Biochemist: The target is a pentapeptide repeat-containing protein from Actinomycetes, possibly a single domain of it.

Target sequence: MFDDAEFGEGSCIYFRLAEFRGGHIRFNRAAFSGGWITFDSARFTGAQVSFREARFSAGEIHFEDAEFAAGTVDFAGAYFTGATVNFAEQHHPTVYTTAPAARFCGATIDFSNAAKYSHPPQFDTARTMQGC

Starting minibinder: SYSNYPELPKIMIGEMKKVNGKRDVPIKYLEVYIYLDENGEAVVEYEYKGYSEEEVERLLEMLREAIEDIVEALLSR

Backbone model:
């Protein structure tokens, strides 16, 4: 649980290949001001993931190749003001490979109640929110 | 180590420092490895560098629910 946590420059969290079946993963009111957080290739198969009222002012949050099969992802009241929050396909120039976009095939994800959208999350518009 | 668990879930939390703005170099970290042993029982192992024992205990408590969820997923396979 990471409620009210601060992720400044240099901080990092990696949840590589993790499966989240039904627990709670919370970053409510967390401040993302320079860190690197990745859910690379994670599977969300029933978990409740929350970023309610989180502040995304700088740094990077990555969901490439993540699978959102069931459960919820909640950004209600969040501030998207500068951090890169990426669900889109990403090319890795140093290894000449491409990380696929996140896949949304059953989970409920709500961005509509964000407090600010001056730097919104990134999605691959050519890849719709479907396909697991 | 990472090479021992290429196909298994891993949690890493740490602090990186940029070298001349191009490359992140870890200055401290906690890595958590989660797998099933030969008897099908969940094992949680961790390695750390740069943190005190008190800091590691706090980080593991922050990660506790995520670790439990990953364990539950492994046991349900």
């Amino acid at each position: 649980m990471f409620d009210d946590a601060e992720f400044g420059e240099g901080s990092c969290i990696y949840f590589r290949l993790a499966e989240f079946r039904g627990g709670h993963i919370r970053f409510n009111r967390a401040a993302f001001s320079g860190g690197w957080i990745t859910f690379d290739s994670a599977r969300f198969t029933g978990a409740q993931v929350s970023f309610r009222e989180a502040r995304f002012s700088a740094g990077e949050i990555h969901f490439e190749d993540a699978e959102f099969a069931a459960g919820t992802v909640d950004f209600a009241g969040a501030y998207f003001t500068g951090a890169t929050v990426n669900f889109a396909e990403q090319h890795h120039p140093t290894v000449y490979t491409t990380a696929p976009a996140a896949r949304f095939c059953g989970a409920t994800i709500d961005f509509s109640n964000a407090a600010k959208y001056s730097h919104p999350p990134q999605f691959d518009t050519a890849r719709t929110m479907q396909g697991c | 180590s990472y090479s021992n668990y290429p196909e298994l879930p891993k949690i890493m939390i740490g602090e990186m420092k940029k070298v001349n703005g191009k490359r992140d170099v870890p200055i401290k970290y906690l890595e958590v490895y989660i797998y099933l042993d030969e008897n099908g029982e969940a094992v949680v192992e961790y390695e750390y560098k740069g943190y005190s024992e008190e800091e590691v205990e706090r980080l593991l408590e922050m990660l506790r629910e995520a670790i439990e969820d990953i364990v539950e997923a492994l046991l349900s396979r």

Structural biologist: Every structure and outcome here reflects what a computer model predicts for the interface, and none is a laboratory measurement.

Biochemist: What happens with M62F and L63E in the binder?

Structural biologist: Predicted affinity falls sharply, so the starting design remains the parent. In its helix, Met62 makes a backbone hydrogen bond with target Met1 and rests against target Phe2, while Leu63 contacts target Phe2 and Phe15. The candidate has no reliable placement on the target. A charged glutamate probably suits that aromatic patch badly, though the bulkier ring at 62 could also be responsible.

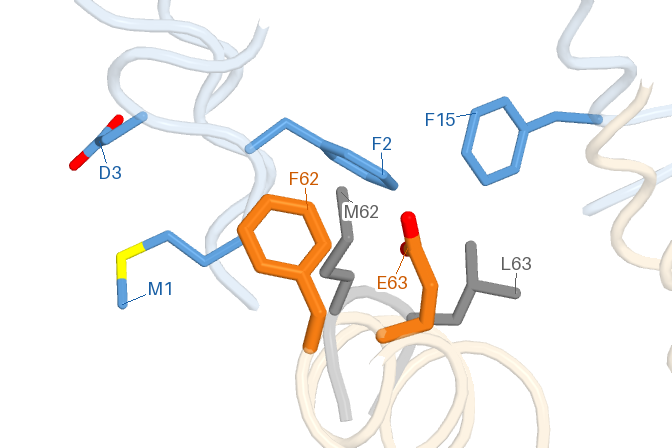
L63E and M62F, overlaid on the parent's pose near target Met1, Phe2 and Phe15, with old side chains gray, new ones orange and target residues blue. These views use one predicted model apiece and draw its polar contacts as dashes; the description keeps to bonds found in a majority of the models.

Biochemist: How about D69S with S76A?

Structural biologist: This is a much better predicted binder, and it becomes the parent. Asp69, in the binder's helix, lies against target Phe20 and Arg21 and hydrogen-bonds to the target backbone from Arg21 through Gly23. Ser69 keeps the Phe20 contact and the bonds to Arg21 and Gly22. Ala76 trades serine's hydrogen bond to target Arg21 for packing against it. Binder Glu65 also gains a salt bridge with target Arg26, and binder Glu72 settles against Arg21. A small, neutral hydroxyl may fit this loop more easily than a carboxylate, but the two substitutions aren't separated.

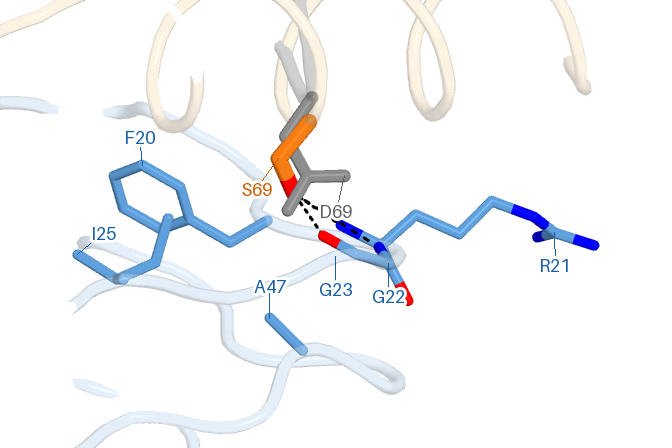
D69S beside target Phe20, Arg21, Gly22 and Gly23.

Biochemist: What do G14S and I70L do?

Structural biologist: They are predicted to weaken binding greatly and are dropped. Gly14, in the binder's first strand, pairs through its backbone with target Cys12, and helical Ile70 contacts target Ala18 and Phe20. With both changed, the model cannot settle on a complex. Serine may crowd a place where glycine needs no room, or leucine's different branching may spoil the helix's fit.

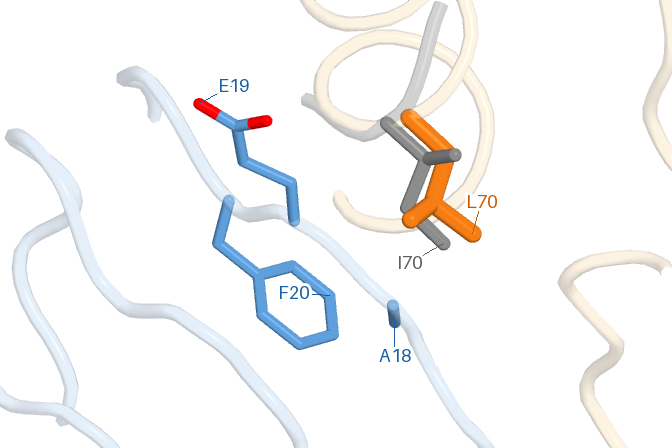
I70L near target Ala18, Glu19 and Phe20.

Biochemist: And L63Q with E72D?

Structural biologist: Predicted affinity drops steeply, with no dependable pose, and the parent stays. Glutamine puts a polar amide where binder Leu63 meets target Phe2 and Phe15. Aspartate keeps the charge of binder Glu72 but shortens the side chain that lies against target Arg21. Either could cost packing along the helix.

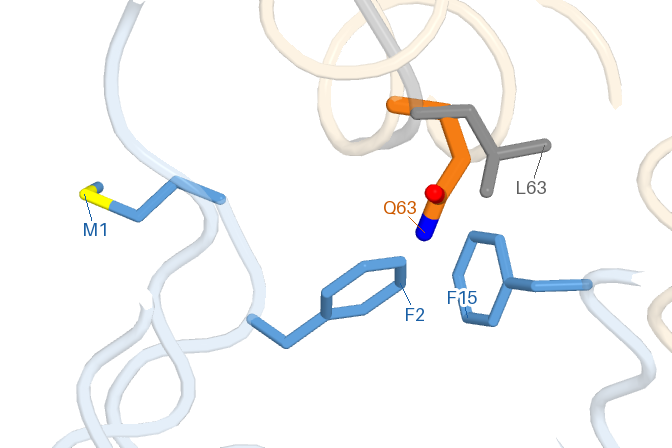
L63Q, overlaid on the parent's pose, with target Met1, Phe2 and Phe15.

Biochemist: What comes of A66G and S69R?

Structural biologist: A far poorer predicted binder, which is set aside. Binder Ala66 only grazes target Phe15, Phe20 and Ile25, while Ser69 bonds to the target's loop backbone. No convincing arrangement emerges after the change. Glycine tends to loosen a helix, and arginine may be too large for serine's place, besides bringing positive charge near target Arg21.

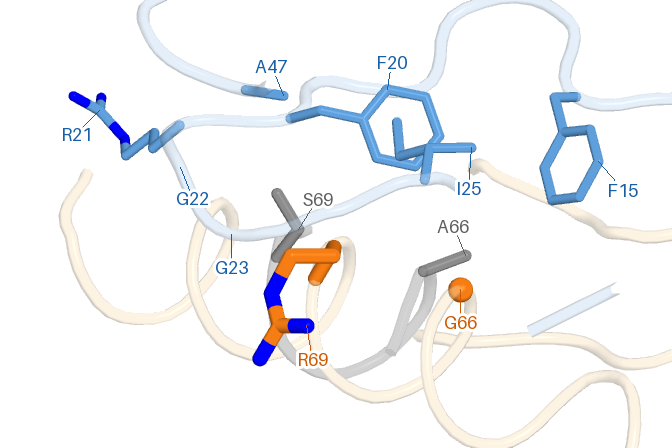
S69R and A66G among target Phe15, Phe20, Arg21, Gly22 and Ile25.

Biochemist: How does L8K with A76V fare?

Structural biologist: Predicted affinity is essentially unchanged, so neither is kept. Leu8, in a binder loop, brushes target Arg16 and Leu17, and Lys8 has no stable contact. Val76 rests on target Arg21 just as alanine does. Binder Lys10 picks up a hydrogen bond to the backbone of target Leu17, without evident benefit. Both substituted positions seem to allow some variation.

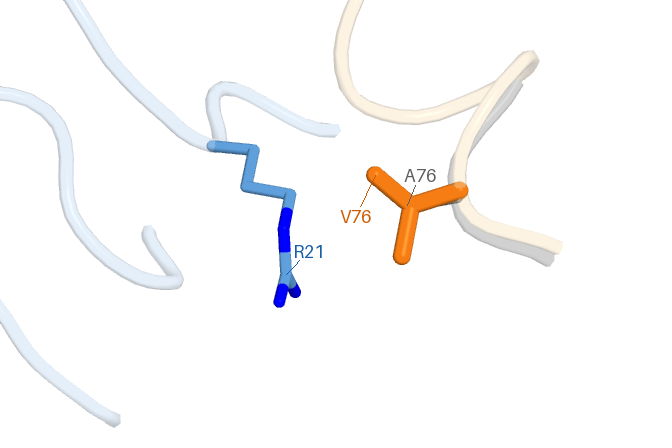
A76V next to target Arg21.

Biochemist: What about P6E, K10S and M12L?

Structural biologist: Together they are predicted to strengthen binding considerably, and all pass into the new parent. In the binder's loop, Glu6 lightly touches target Leu17, where proline has no steady partner. In the strand, Ser10 retains the backbone bond to target Arg16. Leu12 retains the backbone bond and packing with target Tyr14, but loses methionine's contact with target Cys12.

Biochemist: So what accounts for the gain?

Structural biologist: The contacts don't fully explain it. Removing lysine may ease repulsion near target Arg16, and binder Arg77 is no longer close to target Arg43, another positive pair. No single substitution can take the credit.

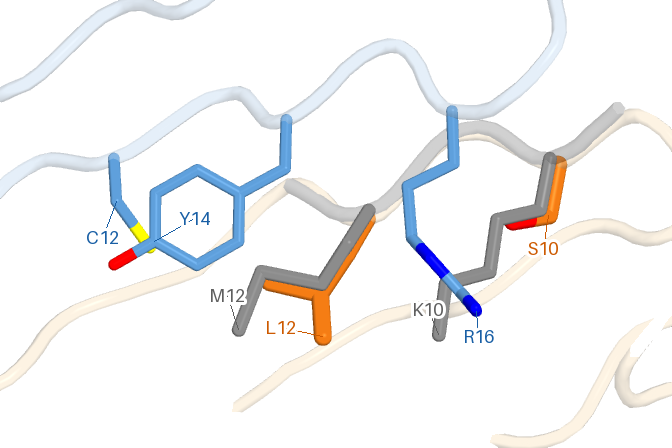
M12L and K10S alongside target Cys12, Tyr14 and Arg16.

Biochemist: What is the effect of E7Q, E15K and A66D?

Structural biologist: Predicted affinity falls a long way, and the parent is retained. The original binder residues make only glancing contacts: loop Glu7 with target Leu17, strand Glu15 with target Gly10 and Cys12, and helical Ala66 with target Phe15 and Phe20. Yet the candidate cannot be placed with confidence. Aspartate facing aromatic rings is a plausible cause, although the charge reversal at 15 could matter too.

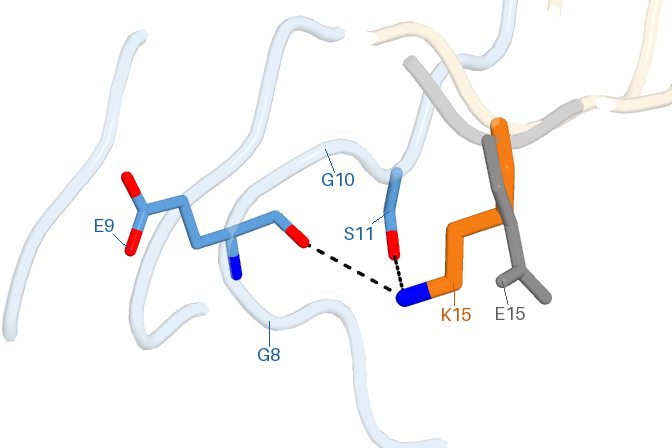
E15K near target Glu9, Gly10 and Ser11.

Biochemist: And G14S, E15P and L63E?

Structural biologist: That combination is a much poorer predicted binder, lacking a credible pose, and is discarded. Serine adds a side chain where binder Gly14 pairs with target Cys12. Proline at 15 removes a backbone NH and usually distorts a strand. Glutamate replaces the leucine lying against target Phe2. Strand and helix may both be disturbed.

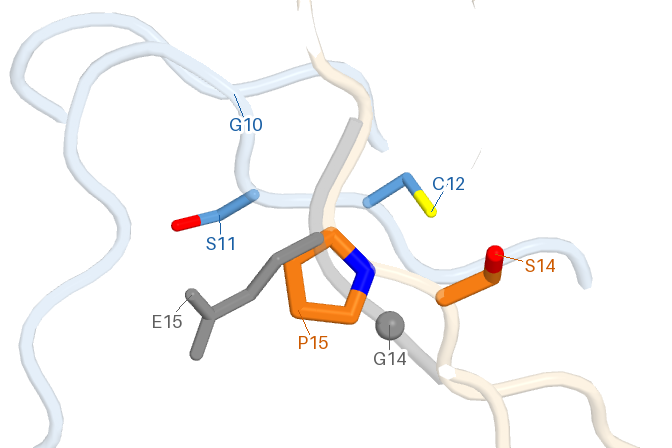
G14S and E15P, overlaid on the parent's pose, beside target Gly10, Ser11 and Cys12.

Biochemist: What does the model make of G14P with E65D?

Structural biologist: It predicts greatly weakened binding and no trustworthy complex, so the parent stands. Proline cannot donate a backbone hydrogen bond, which may break the pairing of binder position 14 with target Cys12. In the helix, Glu65 contacts target His24 and forms the salt bridge with target Arg26, and the shorter aspartate might not reach.

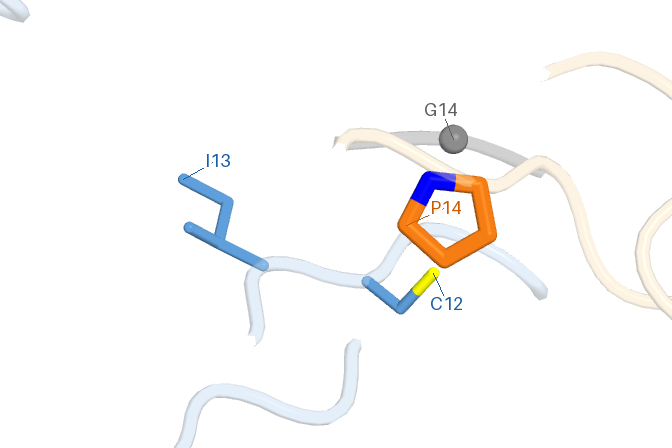
G14P, overlaid on the parent's pose, with target Cys12 and Ile13.

Biochemist: How do D24Y and A66P turn out?

Structural biologist: Predicted affinity holds about level, and they aren't adopted. Binder loop residue Asp24 has no regular partner, whereas Tyr24 hydrogen-bonds to target Glu9. Pro66 packs against target Phe2 and Phe15, where alanine only skims Phe15 and Phe20. Binder Met16 also gains packing with target Gly10. Proline is evidently tolerated at this point in the helix, but added contacts don't guarantee a predicted gain.

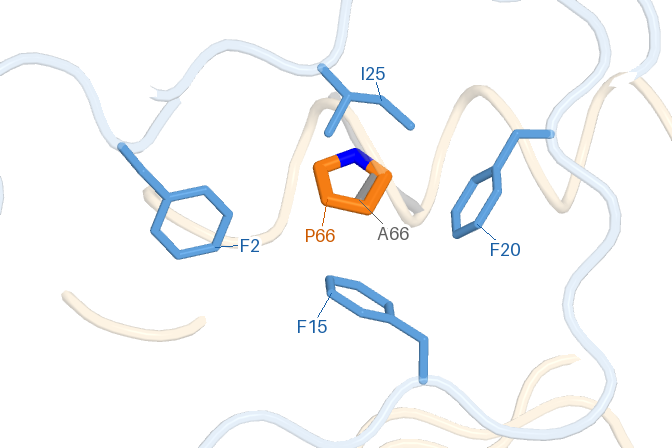
A66P amid target Phe2, Phe15, Phe20 and Ile25.

Biochemist: What about E6M, L8K and I13Y?

Structural biologist: The candidate is about as good a predicted binder as the parent, which we keep. In the binder's loop, Met6 loses glutamate's faint contact with target Leu17, and Lys8 brushes target Arg16 and Leu17 as leucine does. In the strand, Tyr13 takes over isoleucine's packing against the target's own Ile13, suggesting that there is room for a ring.

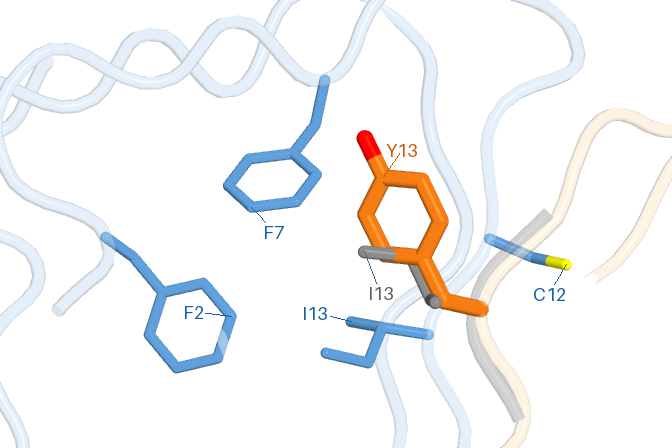
I13Y near target Phe2, Phe7, Cys12 and Ile13.

Biochemist: And S1N, L12Y and S69D?

Structural biologist: They are predicted to weaken binding and are not carried forward. Binder position 1 has no lasting target contact either way. Tyr12 keeps the interactions with target Tyr14 and adds packing with target Cys12. Asp69 still lies against target Phe20, but its hydrogen bonds shift from the backbone of Arg21 and Gly22 to that of Gly22 and Gly23. Binder Glu72 loses its contact with target Arg21, and binder Ala73 gains one. This fits the earlier hint that serine suits position 69 better, though Tyr12 may contribute.

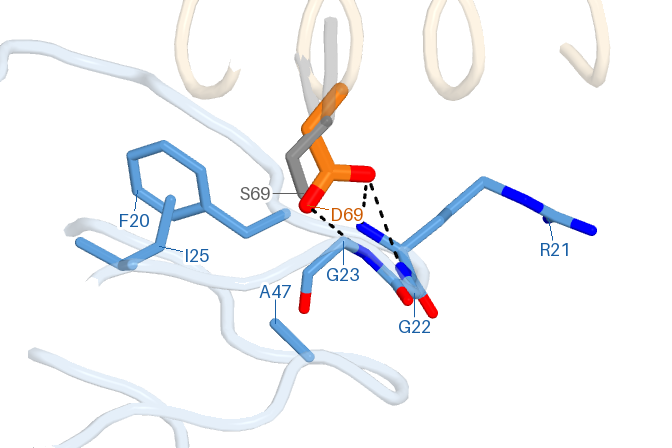
S69D beside target Phe20, Arg21, Gly22 and Gly23.

Biochemist: What follows from S10M, G14N and E15P?

Structural biologist: A large fall in predicted affinity, leaving the parent in place. All three lie in the binder strand, where Ser10 and Gly14 make backbone bonds to target Arg16 and Cys12, and Glu15 sits at the fringe of the interface. The candidate's position becomes uncertain. Losing glycine right beside a new proline plausibly deforms the paired strand.

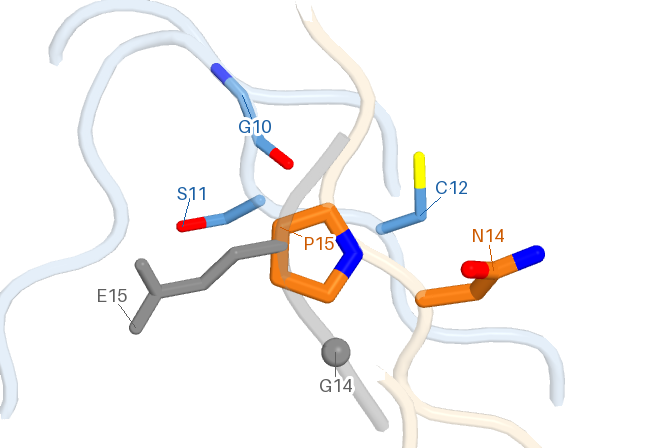
G14N and E15P near target Gly10, Ser11 and Cys12.

Biochemist: How does Y2P with A66P compare?

Structural biologist: Predicted affinity rises, and this becomes the parent. Neither tyrosine nor proline at binder position 2 holds a steady target contact at this stage. Pro66 again turns alanine's light touch into packing against target Phe2 and Phe15. Binder Ser69 adds a backbone-to-backbone bond with target Arg21, although binder Arg77 returns close to target Arg43. Proline's nonpolar ring seems to suit the aromatic patch, but A66P with D24Y gives no predicted gain, so I can't credit it alone.

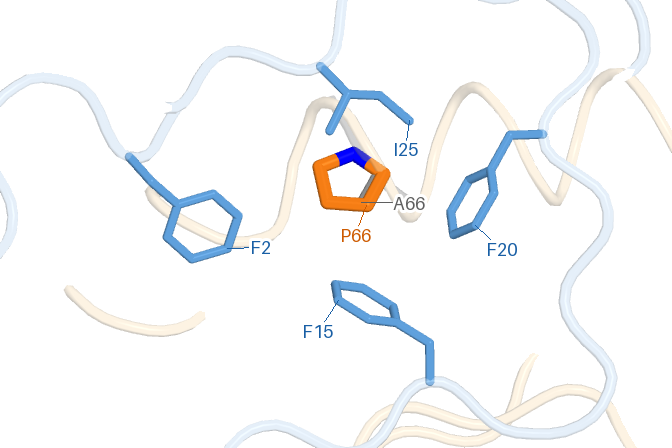
A66P with target Phe2, Phe15, Phe20 and Ile25.

Biochemist: What happens with E6A, G14P and E72S?

Structural biologist: The result is a far poorer predicted binder with no well-defined pose, and it is dropped. Binder Glu6 only grazes target Leu17. Proline again threatens the backbone pairing between binder position 14 and target Cys12, while serine has less surface than Glu72 to lay against target Arg21. I suspect the proline most, though it isn't tested alone.

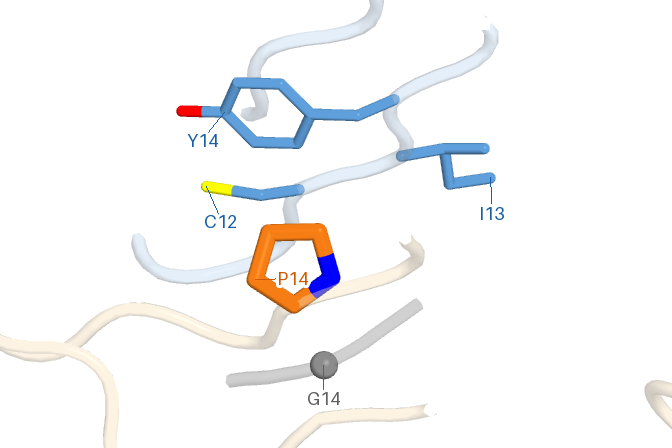
G14P near target Cys12, Ile13 and Tyr14.

Biochemist: Which design is best overall?

Structural biologist: The one carrying Y2P, P6E, K10S, M12L, A66P, D69S and S76A. It is a much better predicted binder than the starting design, and its interface is modelled with confidence.

Final sequence: SPSNYEELPSILIGEMKKVNGKRDVPIKYLEVYIYLDENGEAVVEYEYKGYSEEEVERLLEMLREPIESIVEALLAR

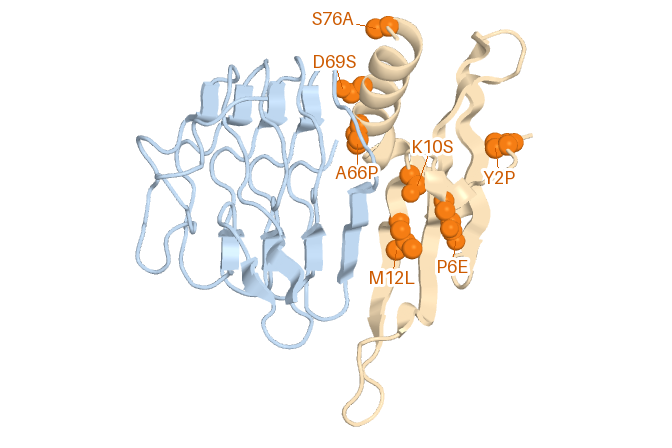
The whole final complex, with the target pale blue, the binder pale orange and side chains that differ from the start as orange spheres.

Biochemist: So what does this target want from a binder?

Structural biologist: The predictions favor a paired strand with a helix packed alongside, though every candidate combines substitutions, so individual preferences are inferred. Binder positions 10, 12, 14 and 16 make backbone bonds to target Arg16, Tyr14, Cys12 and Gly10. Serine suits 10, leucine suits 12, and glycine is best kept at 14, since every candidate replacing it loses much predicted affinity. Hydrophobic side chains at 11 and 13 cover target Phe15 and Ile13.

On the helix, the predictions favor nonpolar Met62, Leu63, Pro66 and Ile70 against the target's phenylalanines, and a small, neutral Ser69 at the loop around target Arg21. A small nonpolar residue fits at 76. Full-length glutamates at 65 and 72 reach target Arg26 and Arg21, and binder Arg77 pairs with target Glu19. The changes to avoid are proline at 14 or 15, polar or charged side chains at 63, glycine or aspartate at 66, and charge at 69.